# Antibody Fv variants against a bacterial carrier domain-containing protein

The target is a bacterial carrier domain-containing protein, possibly a single domain of a larger chain. Its binding site is a mostly helical, strongly acidic surface with a few small hydrophobic patches and an adjoining loop.

Target sequence: MERKILLAELNSIFSDVFDNENLKISETTTSADVEGWDSLAHITLIAEIEEAFKMKFMMKDVIGMKNVGEMLDIIERETA

Starting heavy and light chains: VH: QVQLQESGPGLVKPSETLSLTCTVSGFSFENGHYHWVRQAPGKGLEWLGVIYEFAYVNYNTPFTSRLTISVDTSKNQFSLKLSSVTAADTAVYYCARGGHRSIKHWGQGTLVTVSS VL: EIVLTQSPDFQSVTPKEKVTITCRASQSVGTRLHWYQQKPDQSPKLLIKHASKLMSGIPSRFSGSGSGTDFTLTINSLEAEDAATYYCQQSHDYPYTFGQGTKLEIK

Folding the sequences together gives this model.
């Protein structure tokens, strides 16, 4: 899956989890940029991504990712 | 405000192709999942398929050989073609838009009758 | 495919009473289950997504609960306008599937 398409699907997941169909994410988006992205929302987001892409995040990745770009890098690595 | 409107013939002869178009307004066509759902008279809802990212499709298993869902981004439209129809395909057809999982925005529905 | 079985198929209820509708999945869907209301000659309306998330503009008398295979839609203090058919829908796996529906009537 091309990275731009992966980002678009990720945006779709974000919009659903944060209940905001106008939400637009980019590779530089952080939790500070998205209203409601607290610890609980983060866990929910991770679970939805794992199911959507049939992959698993390692705990180090869940704790250490800083932005959507790093999230995309992990998804690409774990779905290769 | 997202709005969806189905259009197409209300009467289709058996063995022909049912063709419907859904016009989407009020939002960017990007990042949406676009569904077709039908409901036979007096019956429940039946999911037909989805198109997303302009090209990726998933069809309900019984329809994989007969169903095509496509997009025309220049017109903000997506379409359904169902070939080789029978009376069992008589239903109200809904187009809909959702996010990744749930289906939030629905058209009014259009009745298509398959009859000789 | 994942089969959703609703219970009951039909229920006639008195205004102000509590109504419970169940949806049972043939295999776990996590919390990827959604509830719709459909009034006669109208399109479905999304009430609750992800088992328990109430959609904006839906009265607070509606609530949802459950995970895995067993889900419940609850209407606390039924109103006359709640007479409709209710459907559950899973989005865990393709094909997406709906329950057979539960029709509520007002006595």
């Amino acid at each position: 899956m091309e990275r731009k398409i992966l980002l678009a699907e990720l945006n779709s997941i974000f919009s659903d989890v944060f209940d905001n169909e106008n939400l637009k994410i980019s590779e530089t988006t952080t939790s500070a940029d998205v209203e409601g992205w607290d610890s609980l929302a983060h866990i929910t987001l991770i679970a939805e991504i794992e199911e959507a892409f049939k992959m698993k995040f390692m705990m180090k990745d869940v704790i250490g990712m800083k932005n959507v770009g790093e999230m995309l890098d992990i998804i690409e690595r774990e779905t290769a | 405000q997202v709005q969806l409107q189905e259009s197409g013939p209300g009467l289709v002869k058996p063995s022909e192709t049912l063709s419907l178009t859904c016009t989407v307004s009020g939002f960017s066509f990007e990042n949406g999942h676009y569904h077709w759902v039908r409901q036979a008279p007096g019956k429940g809802l039946e999911w037909l398929g989805v198109i997303y990212e302009f090209a990726y499709v998933n069809y309900n298993t019984p329809f994989t050989s007969r169903l095509t869902i496509s997009v025309d981004t220049s017109k903000n439209q997506f379409s359904l073609k169902l070939s080789s129809v029978t009376a069992a395909d008589t239903a109200v057809y809904y187009c809909a838009r959702g996010g990744h999982r749930s289906i939030k925005h629905w058209g009014q529905g259009t009745l298509v009758t398959v009859s000789s | 495919e994942i089969v959703l079985t609703q219970s009951p198929d039909f229920q006639s209820v008195t205004p102000k009473e509590k109504v419970t509708i169940t949806c049972r999945a043939s295999q776990s869907v996590g919390t990827r289950l959604h509830w719709y209301q459909q009034k006669p000659d109208q399109s479905p309306k999304l009430l609750i997504k992800h088992a328990s998330k109430l959609m904006s503009g839906i009265p607070s008398r509606f609530s949802g609960s459950g995970s895995g295979t067993d889900f419940t839609l609850t209407i606390n203090s039924l109103e006359a306008e709640d007479a409709a058919t209710y459907y559950c829908q899973q989005s865990h796996d393709y094909p997406y599937t709906f329950g057979q529906g539960t029709k509520l009537e007002i006595k």

Numbering is sequential along each chain, and I mark binder residues as heavy or light. On the target, the site runs along a helical stretch from Lys4 to Val17, continues into the loop carrying Asp19, Glu21, Asn22 and Lys24, and takes in helical Glu48, Glu51 and Ala52. All structures and binding effects here are computed, and none has been measured.

Design 1. The light D93N variant is predicted to keep the affinity of the starting design. In CDR-L3, the aspartate forms a salt bridge with target Lys54 but also lies near the like charge of target Glu51. Asparagine gives up both interactions, and light His92 comes off Glu51. The lost attraction and relieved repulsion may roughly cancel, and the start remains the best design so far.

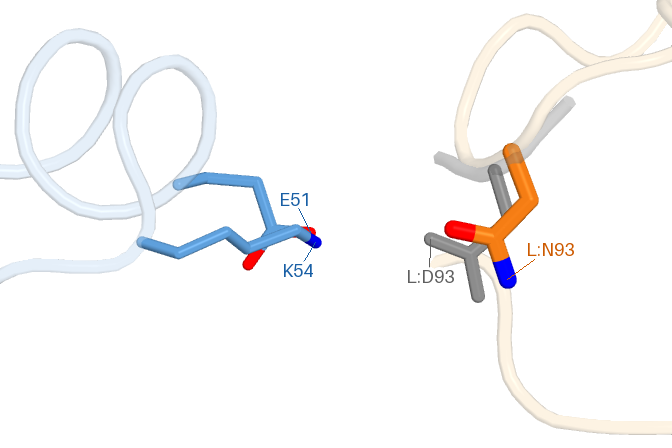
Light D93N beside target Glu51 and Lys54, with the old side chain gray, the new one orange and target residues blue. Here and below, any dashes link polar atoms that lie close in one sampled model; the text goes by what most predictions agree on, which may be fewer bonds.

Design 2. My prediction is that heavy E53Y leaves binding essentially unchanged. The CDR-H2 glutamate rests against target Ile5, Ala8 and Glu9, bringing two acids close together. Tyrosine keeps that packing, removes the charge and hydrogen-bonds to the Glu9 side chain and the backbone of Ala8 and Glu9. These favorable-looking contacts do not explain the flat result, and the glutamate stays.

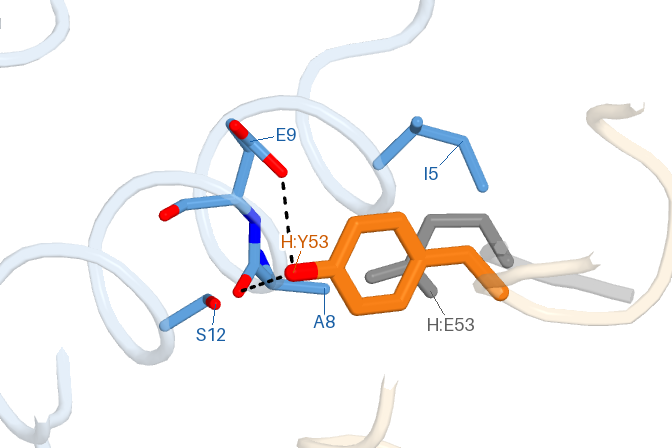
Heavy E53Y with target Ile5, Ala8, Glu9 and Ser12.

Design 3. The binder bearing heavy H100N is expected to engage the target about as tightly as the start does. This CDR-H3 histidine lies against target Ser12, Ile13 and Ala52. Asparagine loses Ala52 but hydrogen-bonds to target Asp16 and, through its backbone, to Ser12. Light His50 and light His92 meanwhile lose packing, so I read this as an even trade, and it is not kept.

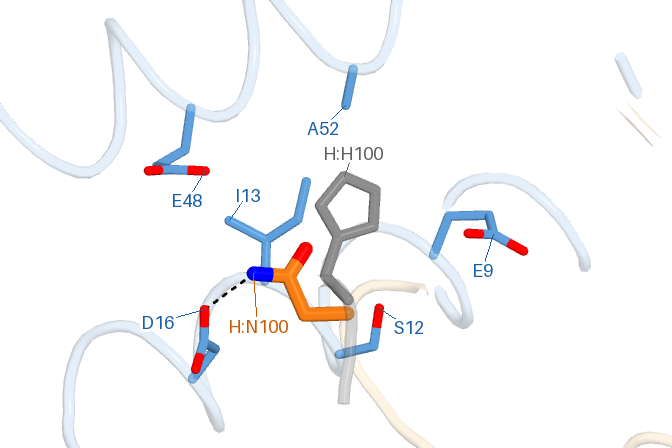
Heavy H100N among target Glu9, Ser12, Ile13, Asp16, Glu48 and Ala52.

Design 4. With heavy F27P, the modelled hold on the target is about the same. The CDR-H1 phenylalanine leans on target Glu21, whereas proline only grazes target Asn22. The ring's contact with the loop apparently contributes little, but removing it gains nothing and phenylalanine remains.

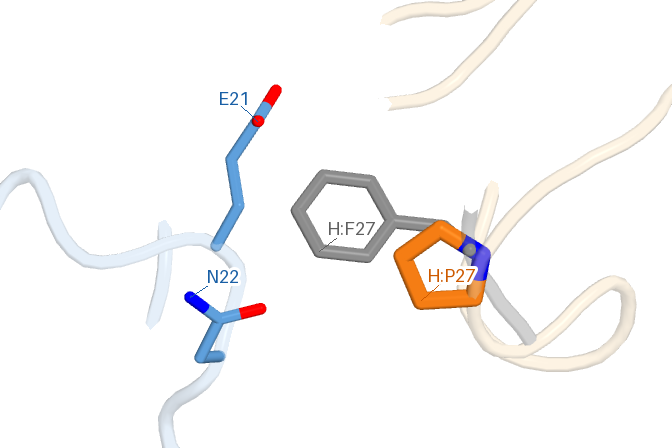
Heavy F27P near target Glu21 and Asn22.

Design 5. The heavy H100M variant is predicted to match the starting affinity. Methionine preserves the histidine's packing against target Ile13 and Ala52 while letting go of Ser12. A flexible nonpolar chain seems an adequate substitute on this small hydrophobic patch, though no better, so the start still stands.

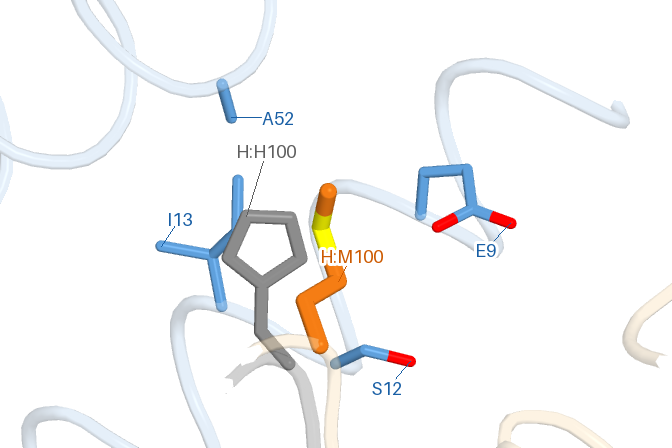
Heavy H100M with target Glu9, Ser12, Ile13 and Ala52.

Design 6. I expect heavy Y52R to strengthen binding. The CDR-H2 tyrosine merely lies against target Glu9, while arginine forms a salt bridge with it. Around them, heavy Phe54 settles onto target Lys4 and Ile5, heavy His100 reaches target Asp16, and heavy Glu53 no longer crowds the charge of Glu9. Heavy His33 loses its hydrogen bond to Glu9, and light His50 its packing on Asp16. The gain plausibly comes from the charge pairing together with this resettling. The replacement is carried forward in the new best design so far.

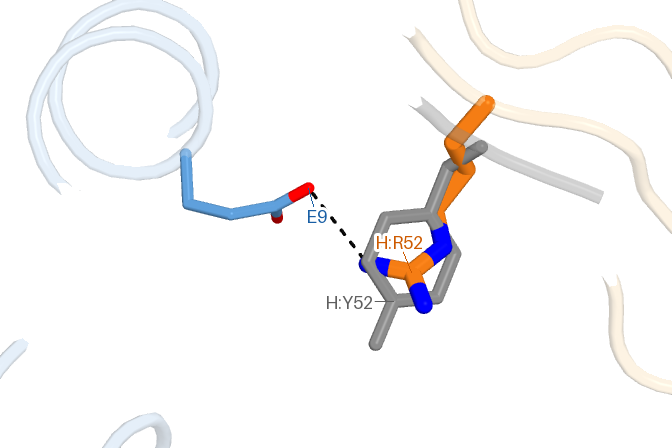
Heavy Y52R beside target Glu9.

Design 7. The binder bearing heavy G32M is predicted to engage the target less tightly than the best design so far. The CDR-H1 glycine has no lasting target contact, and methionine adds packing on target Glu21. Elsewhere, CDR-H3 gains polar contacts, but heavy His100 loses its contacts with target Asp16 and Glu48, and light Lys53 loses a salt bridge to target Asp19. I suspect that bulk here disturbs the neighboring loops, and the glycine stays.

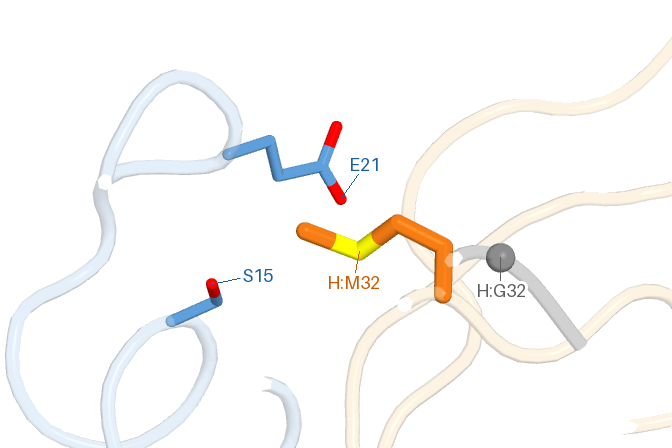
Heavy G32M with target Ser15 and Glu21.

Design 8. With heavy Y56I, the computed hold on the target tightens. Both tyrosine and isoleucine at this CDR-H2 position sit against target Ile5, so the contacts alone do not account for the difference. A compact aliphatic side chain may simply fit that isoleucine better than a phenol ring does. The replacement joins heavy Y52R in the best design so far.

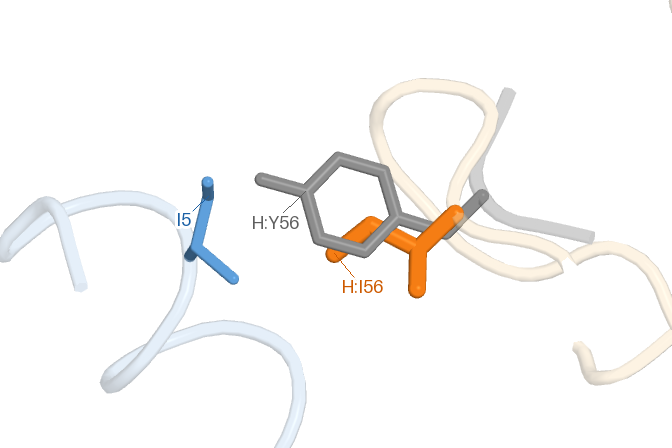
Heavy Y56I beside target Ile5.

Design 9. The variant with heavy G99P and S102I is predicted to gain affinity. Neither original CDR-H3 residue touches the target consistently. Proline now lies across target Ser15, Asp16 and Glu21, and isoleucine also meets Asp16. Heavy His100 exchanges its contacts with target Asp16 and Glu48 for a backbone hydrogen bond to Ser12, and heavy His105 loses packing on Glu21. Added contact surface, perhaps with a stiffer loop, is the likely benefit, though I cannot divide the credit between the replacements. Both are carried forward.

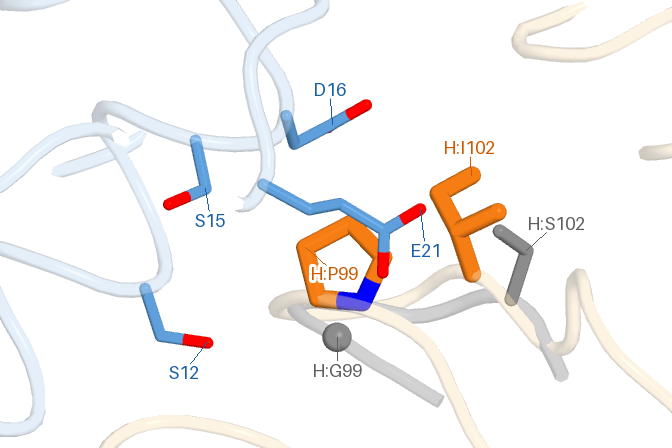
Heavy G99P and S102I with target Ser12, Ser15, Asp16 and Glu21.

Design 10. My prediction is that heavy F54D with P99S weakens binding greatly. In CDR-H2, phenylalanine covers target Lys4 and Ile5, while aspartate retains only Ile5 and puts a negative charge near target Glu2. In CDR-H3, serine just brushes the helix where proline packed, and heavy Asn31 also loses a backbone hydrogen bond to target Ser12. Repulsion and lost packing probably both matter, but either replacement could dominate. Neither is kept.

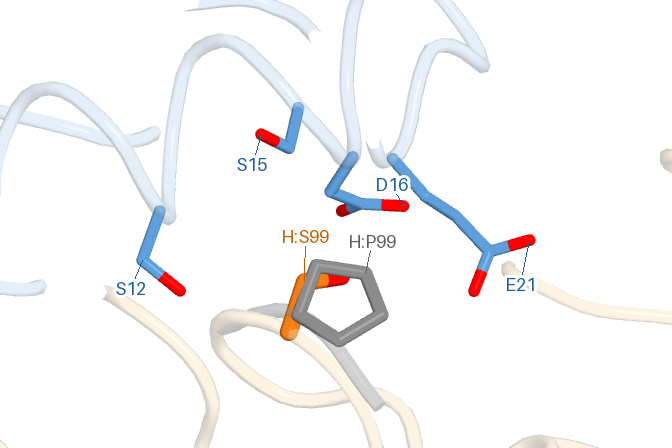
Heavy P99S with target Ser12, Ser15, Asp16 and Glu21.

Design 11. The binder bearing heavy H33P and R52N is expected to engage the target about as tightly as the best design so far. The CDR-H1 histidine's hydrogen bond to target Ser12 and the arginine's salt bridge to target Glu9 both give way to glancing contacts. Heavy Asn31 loses contacts too, while heavy Phe54 takes over from heavy Glu53 on target Ala8 and heavy His105 regains packing on target Glu21. Those shifts may compensate, and the salt bridge seems dispensable in this combination. The pair is not adopted.

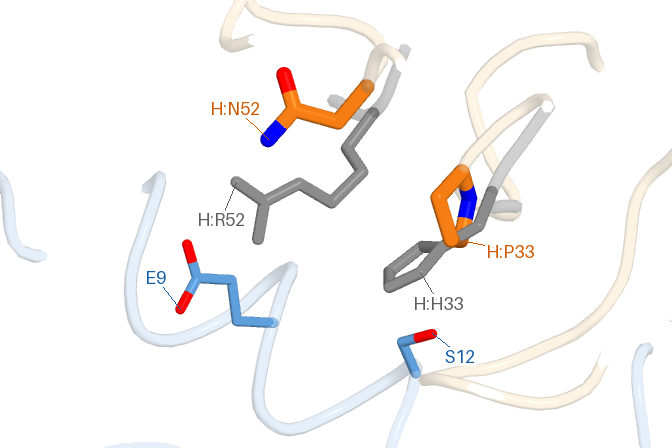
Heavy H33P and R52N near target Glu9 and Ser12.

Design 12. With heavy R101I, the predicted hold on the target tightens. This CDR-H3 arginine pairs with target Glu48 in the starting design, but by now it only skims Glu48, Glu51 and Ala52. Isoleucine makes little direct contact either. However, heavy His100 recovers its hydrogen bond to Glu48, and both it and light His50 pack against target Asp16 again, at the cost of some contacts with target Ser12. The benefit therefore looks indirect, through better seating of the neighbors. This becomes the best design so far.

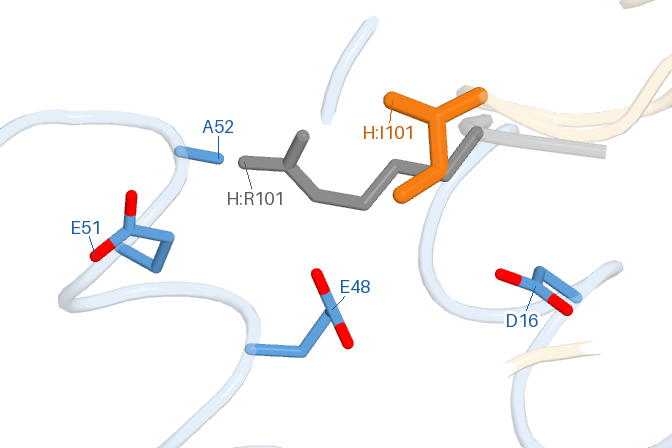
Heavy R101I with target Asp16, Glu48, Glu51 and Ala52.

Design 13. The heavy F27Y variant is expected to keep the affinity of the best design so far. Either ring makes only passing contact with target Asn22, and the added hydroxyl finds no steady partner on the target. As the proline at this position suggested, it seems peripheral, and phenylalanine is retained.

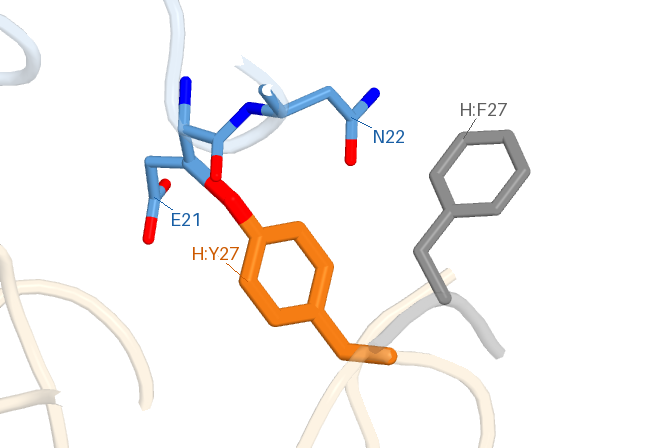
Heavy F27Y near target Glu21 and Asn22.

Design 14. I expect heavy P99R to weaken binding. Arginine hydrogen-bonds to target Ser15 and the backbone of Glu21, but gives up the proline's packing on Asp16 and Glu21 and forms no salt bridge. Heavy Ile102 also comes off Asp16, and heavy His105 loses its hydrogen bond to Glu21. Even among acids, the proline's shape and rigidity appear to be worth more than a positive charge, so it stays.

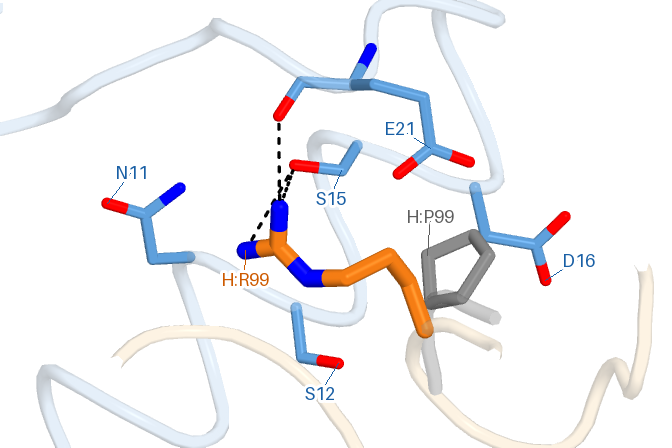
Heavy P99R among target Asn11, Ser12, Ser15, Asp16 and Glu21.

Design 15. The binder bearing heavy H33L and H100V is predicted to engage the target far less tightly than the best design so far. Heavy position 33 has only marginal contact before and after. At heavy position 100, valine keeps the backbone hydrogen bond to target Ser12 and packs on Ser12 and Ile13, but loses the histidine's contacts with Asp16 and Glu48. Heavy Pro99 also slips from target Ser15 and Glu21 toward Ser12. That points to the valine, yet asparagine and methionine were tolerated there in the starting background, and the leucine could be distorting its own loop. Neither replacement is kept.

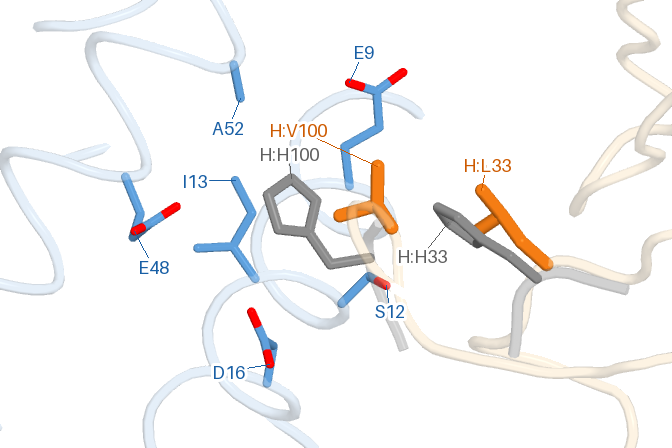
Heavy H33L and H100V with target Glu9, Ser12, Ile13, Asp16, Glu48 and Ala52.

The best design overall is design 12, which carries heavy Y52R, Y56I, G99P, R101I and S102I with an unchanged light chain. It is predicted to bind far better than the start, and its interface is modelled with confidence.

Final heavy and light chains: VH: QVQLQESGPGLVKPSETLSLTCTVSGFSFENGHYHWVRQAPGKGLEWLGVIREFAIVNYNTPFTSRLTISVDTSKNQFSLKLSSVTAADTAVYYCARGPHIIIKHWGQGTLVTVSS VL: EIVLTQSPDFQSVTPKEKVTITCRASQSVGTRLHWYQQKPDQSPKLLIKHASKLMSGIPSRFSGSGSGTDFTLTINSLEAEDAATYYCQQSHDYPYTFGQGTKLEIK

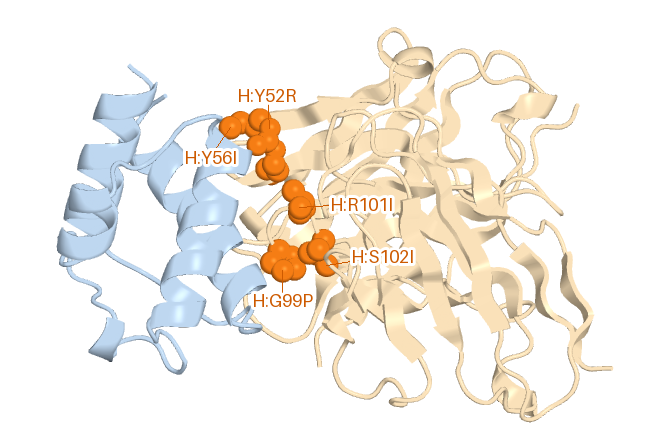
The final complex, with the target pale blue, the binder pale orange and the side chains that differ from the start as orange spheres.

Against this target, the predictions favor basic side chains placed where they can pair with its acids. Heavy Arg52 meets target Glu9, heavy Arg97 and Lys104 meet Glu21, light Arg32 meets Glu48, light Lys49 meets Asp16 and Asp19, and light Lys53 meets Asp19. Heavy Glu30 supplies the opposite pairing with target Lys24, while light His50 and heavy His105 hydrogen-bond to target Asp16 and Glu21 respectively.

Between these charges, the predictions favor close nonpolar fit. In CDR-H3 that means proline at heavy 99 and isoleucines at heavy 101 and 102, around a histidine at heavy 100 that spans target Ser12, Ile13, Asp16 and Glu48. Near target Ile5, it means phenylalanine at heavy 54 and isoleucine at heavy 56. Heavy 27, heavy 53 and light 93 are indifferent to the replacements tried. The predictions argue against bulk at heavy 32 and arginine at heavy 99, and most strongly against the heavy pairs F54D with P99S and H33L with H100V. Acidic as this surface is, a positive charge seems to help only where it reaches a partner without disrupting the surrounding packing.